Designing a minibinder for an Actinomycetes acetyltransferase family protein

Target sequence: MGAAPPHHHRVQPADPQQIATTREIYTSAYESSSERQIKFTIYAVDGTEPVPVGTAMLLLDLGLDVAEYTVSIGVPEARGRGVGSEATLLVLDYAFHVTGLECVYLTVLEPNVGAITAYERAGFRRQGVRRNSNKWLGSRVDEIHMDAVPAEFPGPSRVKEQFEADS

Starting binder: MKGKKVIIIPPYQFLFKGPNVVIVPYYYYDEDDDEPRLPPGAKVFYIDDDDDDDDEEIEEELQEEAKKLIREIIKKLQ

Here is the predicted structure of the unmutated complex.
């Protein structure tokens, strides 16, 4: 009988091979289709039943490891400023820590203050304005350009925590 | 099954939860594509191009499966 120090049961960190395997499976599924995108359905889970409240998408450029982000929240929400921002943060977590993207970017029309606020709460930063570049209800509006990068992800990663809990 | 679109719902380990929301990724491919590798426990749904009535029924089934997986992840992480 060999002596061993077995009394240290640690919560294992997220398994890098499991994360890499997940990325490989995910990328293979999208490369098999004509679409280069990841689609998400967003569910609110703060009540008794899950309720679908919106969708999100990452339009991928895997040659550069970047994506354009879109999100649409289709229901009025008692906690409106929290749902869009929380979903966006989870998608960024996925983008950086499952898919391995180096930049996620978006455009948003300047009058859409609610979306801009939600994006900033999720970790997007304003990078520029393209003036008079779009129309809203017959008027010219500015486009605001925002991005997020993995080095600035507002940790901790829920993706990594979830893998640790599942182990 | 020629002419079918395939929708894959991943197992609950691929759903990611925050305090108030869950995001559910959906994988789509056409039958023309090479068959993707699936994680164990993935659910596959087929949409028949020849039958327009299937779209509403399939959307309800997808939503019900997603809700089931969400309930599972909530229970697991409580």
């Amino acid at each position: 009988m060999g002596a061993a120090p077995p009394h240290h049961h640690r919560v294992q960190p997220a398994d890098p091979q499991q994360i890499a395997t997940t990325r490989e499976i995910y990328t293979s599924a999208y490369e098999s289709s004509s679409e280069r995108q990841i689609k998400f359905t967003i569910y609110a889970v703060d009540g008794t039943e899950p309720v679908p409240v919106g969708t999100a998408m990452l339009l991928l450029d895997l040659g550069l490891d970047v994506a354009e982000y879109t999100v649409s929240i289709g229901v009025p929400e008692a906690r409106g400023r929290g749902v869009g921002s929380e979903a966006t943060l989870l998608v960024l977590d996925y983008a950086f820590h499952v898919t391995g993207l180096e930049c996620v970017y978006l455009t948003v029309l300047e009058p859409n203050v609610g979306a801009i606020t939600a994006y900033e709460r999720a970790g997007f930063r304003r990078q520029g304005v393209r003036r008079n570049s779009n129309k809203w209800l017959g008027s010219r509006v500015d486009e605001i350009h925002m991005d997020a990068v993995p080095a600035e992800f507002p940790g901790p990663s829920r993706v990594k925590e979830q893998f640790e809990a599942d182990s | 099954m020629k002419g079918k679109k395939v929708i894959i719902i991943p197992p609950y380990q691929f759903l990611f939860k925050g305090p108030n929301v869950v995001i559910v990724p959906y994988y789509y491919y056409d039958e023309d594509d090479d068959e993707p590798r699936l994680p164990p426990g993935a659910k596959v749904f087929y949409i028949d191009d020849d039958d327009d009535d299937d779209d509403e029924e399939i959307e309800e089934e997808l939503q019900e499966e997603a809700k089931k997986l969400i309930r599972e992840i909530i229970k697991k992480l409580q």

Every structure and binding outcome here is computed rather than measured.

Does leucine in place of the binder's Asp34 help, hurt, or make no difference?

Result: It helps predicted binding and becomes the baseline. Either loop residue only grazes target Ser32, while binder Gln63 gains contact with target Tyr43. Shedding a charge may suit this spot.

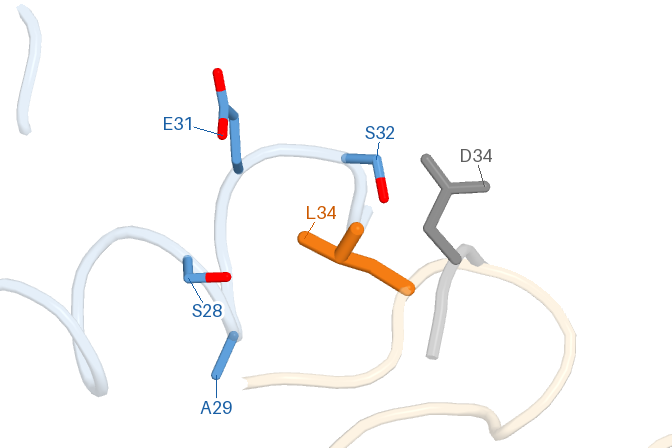
Leucine (orange) in place of Asp34 (gray), with target Ala29, Glu31 and Ser32 (blue). Each close-up shows one of several predicted models, with close polar atoms joined by dashes; the discussion ignores those that don't recur across predictions.

Would leucine in place of the binder's Tyr26 make a better or a worse binder?

Result: A better one, as modelled, and the change is kept. This strand position retains its backbone hydrogen bond to target Lys39. Contacts with target Val98 and Tyr94 disappear elsewhere, leaving the gain unexplained.

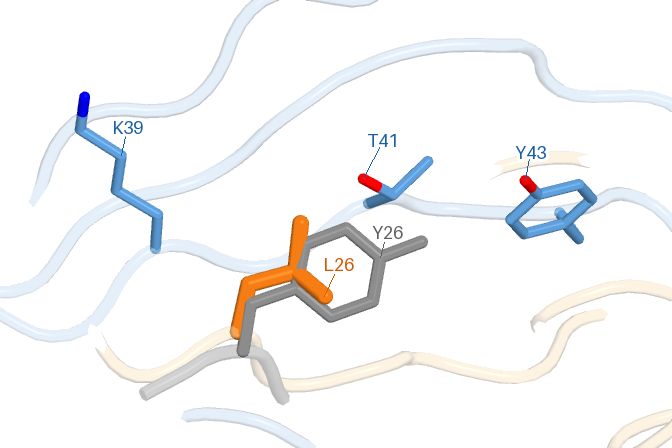
Leucine in place of Tyr26, with target Lys39, Thr41 and Tyr43.

With glutamate in place of the binder's Asp55, is binding tighter, looser, or the same?

Result: About the same in prediction, so the baseline stays. Neither acidic side chain makes lasting contact with the target from this helix position.

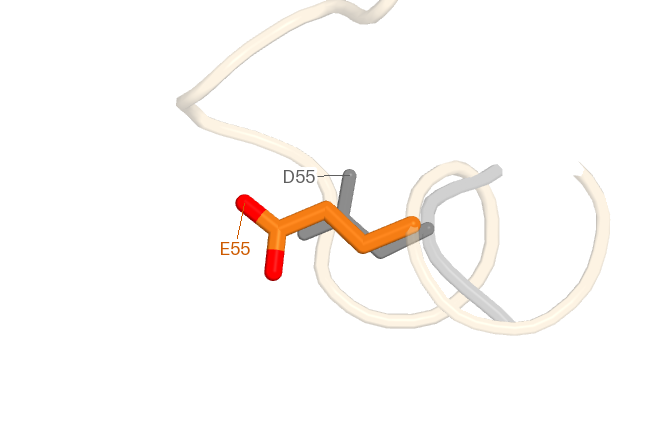
Glutamate in place of Asp55, with no target residue nearby.

Before ordering a binder with glutamate in place of Tyr12 and leucine in place of Asp30, should we expect harm?

Result: Yes, predicted binding suffers badly, and both are dropped. Loop residue 12 no longer brushes target Gln162 and Asp166, strand residue 30 loses its hydrogen bond to target Ser34, and the binder shifts. Glutamate may repel Asp166, but either change could be responsible.

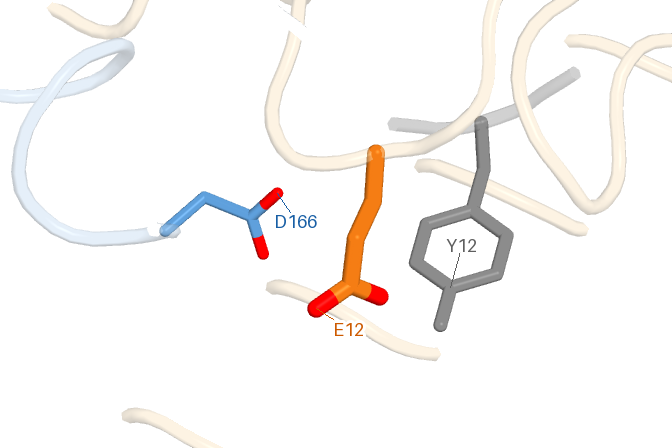
Glutamate in place of Tyr12, with target Asp166.

How would you rate glutamine in place of the binder's Lys17: helpful, harmful, or neutral?

Result: Very harmful to predicted binding, so lysine stays. This loop residue's backbone hydrogen bond moves from target Gln162 to Arg158, and binder Pro19 loses contact with that arginine. Lysine may help position the loop.

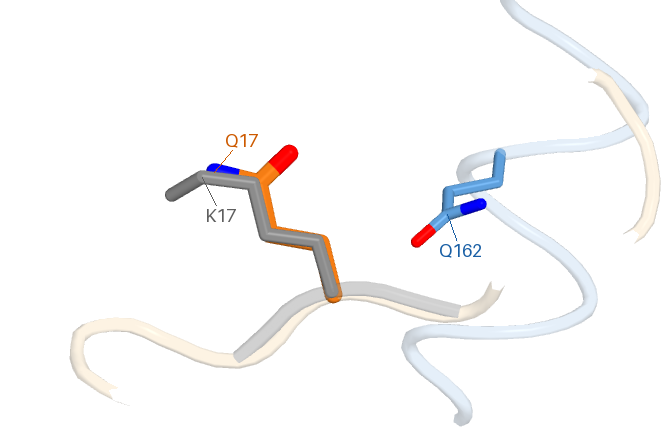
Glutamine in place of Lys17, with target Gln162.

Is the binder better or worse with tyrosine in place of its Asp30?

Result: Neither; predicted binding is comparable, and the baseline stands. The hydrogen bond to target Ser34 vanishes again, so it seems dispensable. That casts suspicion on Glu12 in the earlier pair, without clearing Leu30.

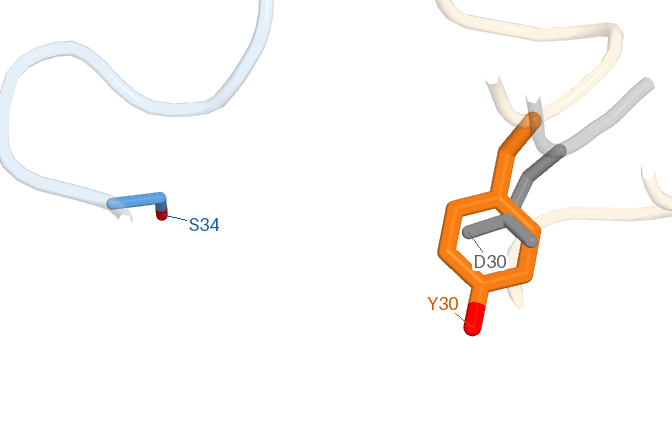
Tyrosine in place of Asp30, with target Ser34.

What is your verdict on a binder with glycine in place of Tyr29 and leucine in place of Ile73: tighter, looser, or the same?

Result: Tighter, by prediction, and both join the baseline. Strand residue 29 trades packing against target Ala29 for a light touch on Ser33. Helix residue 73 now rests against target Gln162, which it only grazed before, and binder Asp33 gains a hydrogen bond to target Ser32. Neither change can be credited alone.

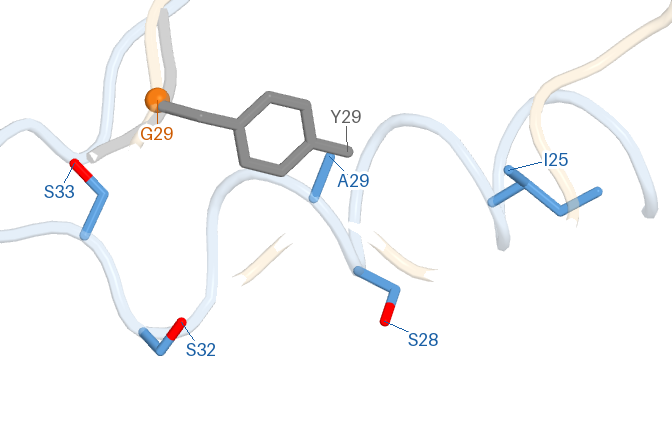
Glycine in place of Tyr29, with target Ala29, Ser32 and Ser33.

Would it hurt to order a binder with glutamate in place of both Asp33 and Gln63?

Result: Yes, predicted binding falls sharply, and neither is kept. Loop residue 33 loses its hydrogen bond and packing with target Ser32, helix residue 63 loses its slight contact with target Tyr43 and Pro52, and the binder moves. The pair leaves the cause open.

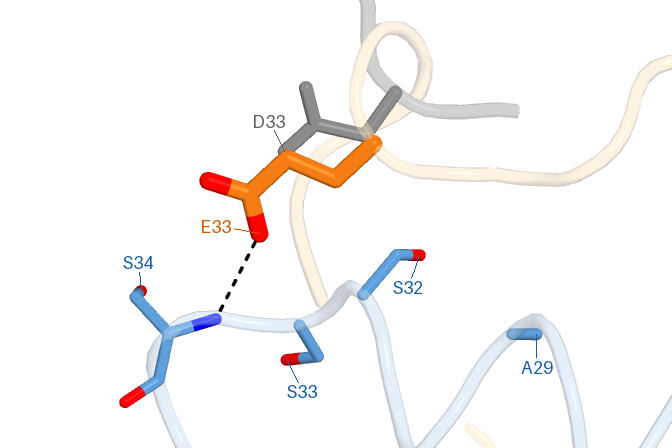
Glutamate in place of Asp33, with target Ala29, Ser32 and Ser34.

Taken alone, does glutamate in place of the binder's Gln63 help, hurt, or do neither?

Result: It greatly hurts predicted binding and is discarded. Residue 63 loses touch with the target, and its helix neighbours Ala66 and Lys67 come off target Tyr43. Negative charge may be unwelcome on this helix face, and this change could account for the preceding loss.

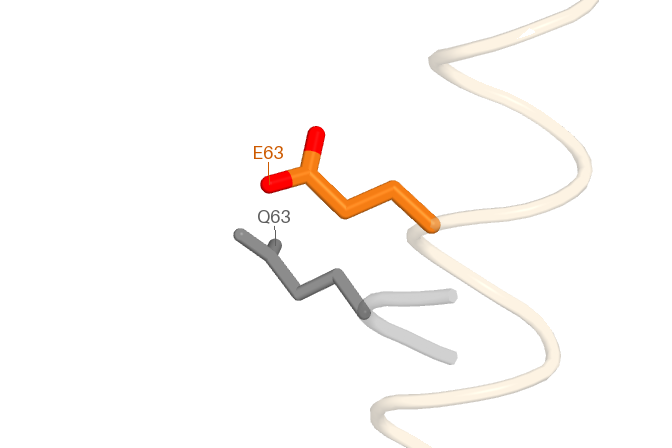
Glutamate in place of Gln63, with the old binder overlaid on the new pose and no target residue nearby.

Does glutamate in place of the binder's Asp33, by itself, make a better or a worse candidate?

Result: Neither; it is predicted to be comparable, and aspartate stays. The longer side chain still lies against target Ser32 without the hydrogen bond, suggesting that bond matters little.

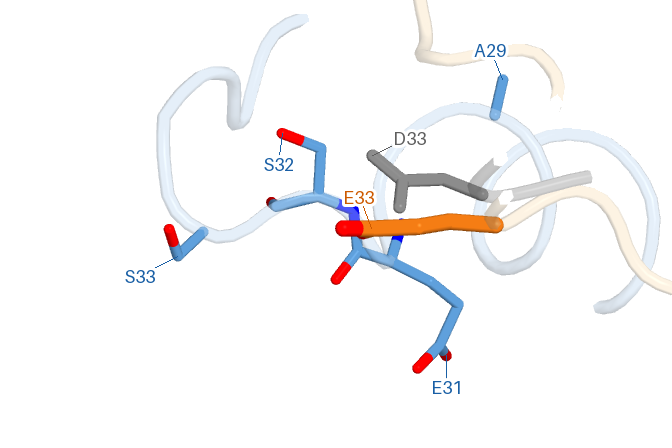
Glutamate in place of Asp33, with target Ala29, Glu31 and Ser32.

Is the binder's hold tighter, looser, or the same with aspartate in place of Gln13 and glutamate in place of Asp33?

Result: Much looser, as modelled, so the baseline stays. Binder loop residue Gln13 skims target Gln162, Phe163 and Asp166. In the shifted complex, Asp13 meets target Ile19 and sits near the like charge of Asp166, while residue 33 switches its hydrogen bond from target Ser32 to Ser34. Since Glu33 alone is tolerated, Asp13 is the likelier cause.

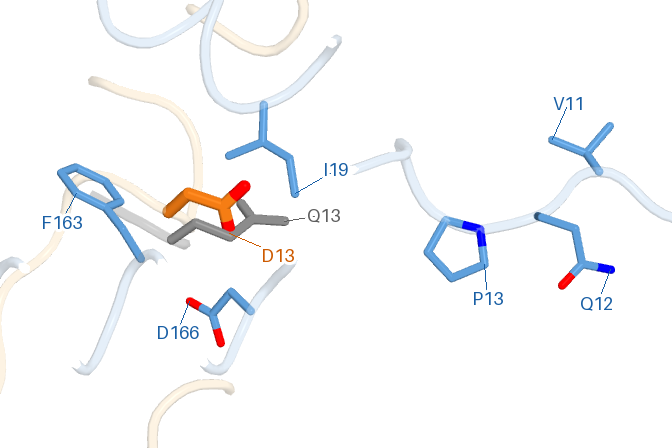
Aspartate in place of Gln13, with target Ile19, Phe163 and Asp166.

Before a binder with methionine in place of Phe14 and phenylalanine in place of Lys67 goes on the order sheet, does the pair hurt?

Result: Yes, predicted binding suffers greatly, and both are dropped. Loop residue 14 leaves target Thr22 and Phe163 for Tyr26 as the binder shifts. Helix residue 67, formerly set against target Tyr43 and Pro50, now only brushes Tyr43. Either loss of fit could matter.

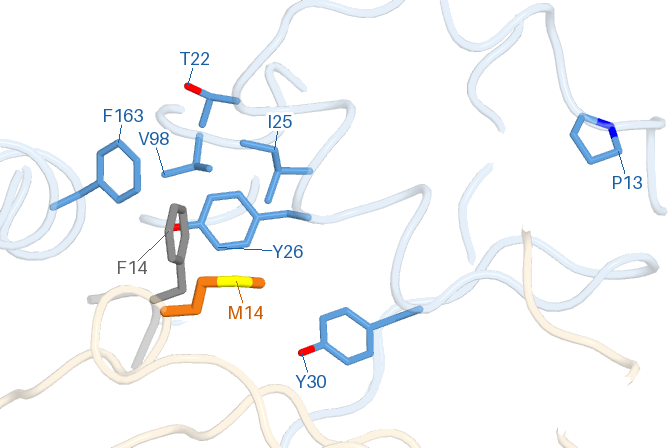
Methionine in place of Phe14, with target Thr22, Tyr26 and Phe163.

How does aspartate in place of the binder's Gln13 rate alone: helpful, harmful, or neutral?

Result: Very harmful in prediction, so glutamine stays. The residue's light contacts persist, but the binder moves, its Tyr12 loses a hydrogen bond to target Asp166, and its Phe16 leaves target Gln162. Repulsion from Asp166 plausibly explains both Asp13 candidates.

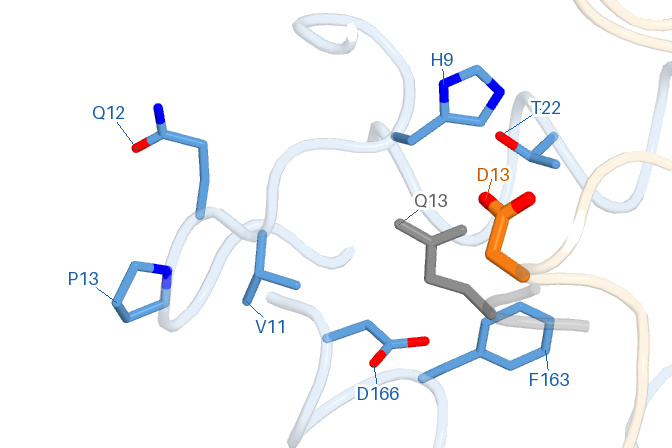
Aspartate in place of Gln13, with target Thr22, Phe163 and Asp166.

Would you expect a better or a worse binder with lysine in place of its Gly18?

Result: A far worse one, as computed, and it is set aside. Glycine sits lightly against target Glu86, Leu90 and Arg158, whereas lysine finds no stable partner. The binder shifts, losing its Phe14 contact with target Phe163 and its Leu15 backbone bond to target Gln162. The loop may need glycine's small size or backbone freedom.

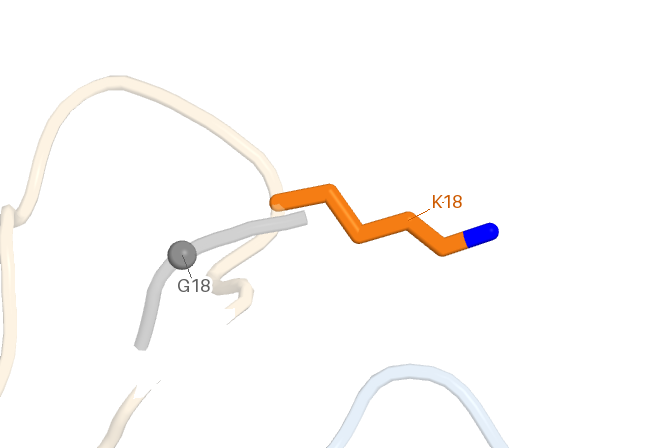
Lysine in place of Gly18, with the old binder overlaid on the new pose and no target residue nearby.

Does aspartate in place of the binder's Gly41 give tighter, looser, or the same binding?

Result: Much the same predicted binding, so the baseline holds. Neither residue engages the target consistently from this loop, which probably explains the tolerance.

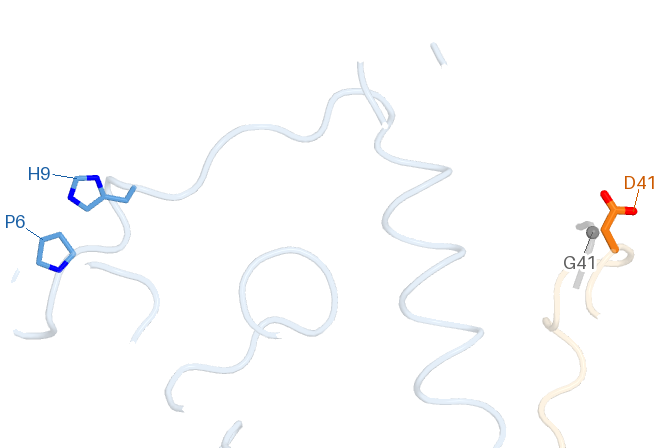
Aspartate in place of Gly41, with target Pro6 and His9.

Is there harm in ordering a binder with lysine in place of Pro19 and valine in place of Pro40?

Result: No, the prediction is essentially neutral, though neither loop change is kept. Residue 19 trades packing against target Glu86 and Arg158 for a backbone hydrogen bond to Glu86, while residue 40 stays off the interface. Gains and losses at binder Asn20 and Val21 may cancel out.

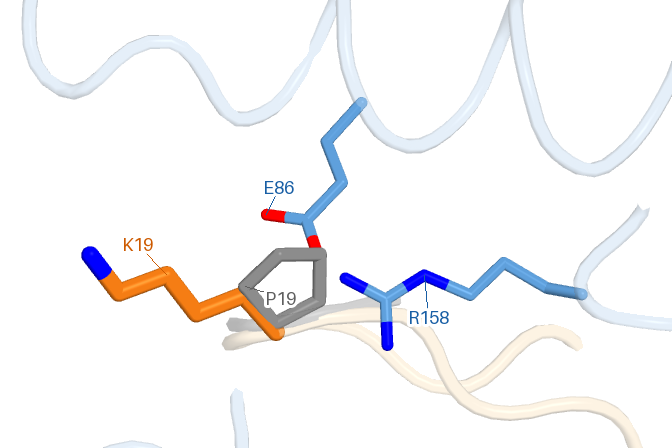
Lysine in place of Pro19, with target Glu86 and Arg158.

Is phenylalanine in place of the binder's Leu15 helpful, harmful, or neutral?

Result: Neutral for predicted binding, so leucine stays. Some contacts change elsewhere, but both loop residues bond to target Gln162 through the backbone, so the side chain may matter little.

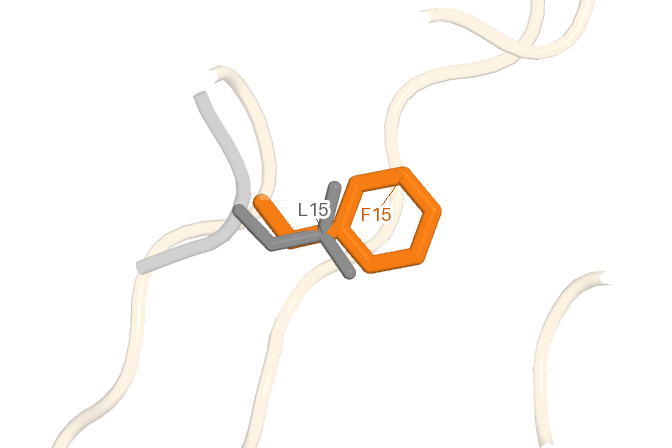
Phenylalanine in place of Leu15, with no target residue nearby.

The best candidate carries Leu26, Gly29, Leu34 and Leu73. It is predicted to bind far better than the starting binder, with a confidently modelled interface.

Final binder: MKGKKVIIIPPYQFLFKGPNVVIVPLYYGDEDDLEPRLPPGAKVFYIDDDDDDDDEEIEEELQEEAKKLIRELIKKLQ

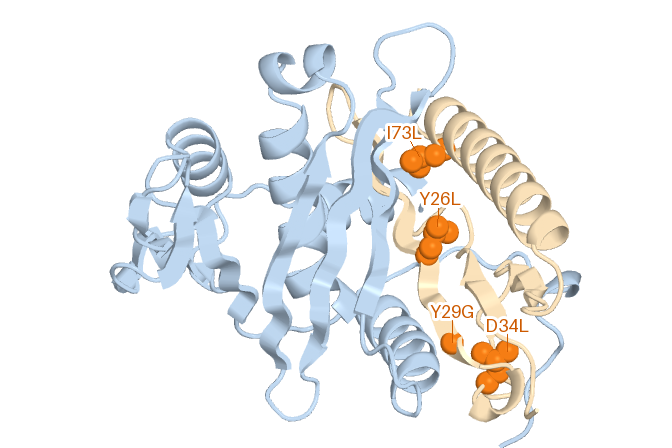
The final complex, with the target pale blue, the binder pale orange and the changed side chains as orange spheres.

The predictions favor a binder whose residues 20, 22, 24 and 26 pair backbone to backbone with target Val45, Tyr43, Thr41 and Lys39. Hydrophobic side chains support this pairing, with binder Val21 against target Ile42 and Val83, and binder Ile23 against target Phe40, Ala87, Leu90 and Val91. The binder's preceding loop supplies aromatics: Tyr12 bonds to target Asp166, Phe14 meets target Thr22 and Phe163, and Phe16 meets target Tyr94 and Val159. On its helix, Ala66, Lys67 and Ile70 cover target Tyr43, and Arg71 forms a salt bridge with target Glu49.

Within the binder, the predictions favor leucine at 26 and 34, Gly29 together with Leu73, and keeping Lys17 and Gly18. They disfavor acidic side chains at 13 and 63, as well as the pairs Glu12 with Leu30 and Met14 with Phe67. Positions 13, 18 and 63 show that even a residue in faint contact with the target can be costly to change.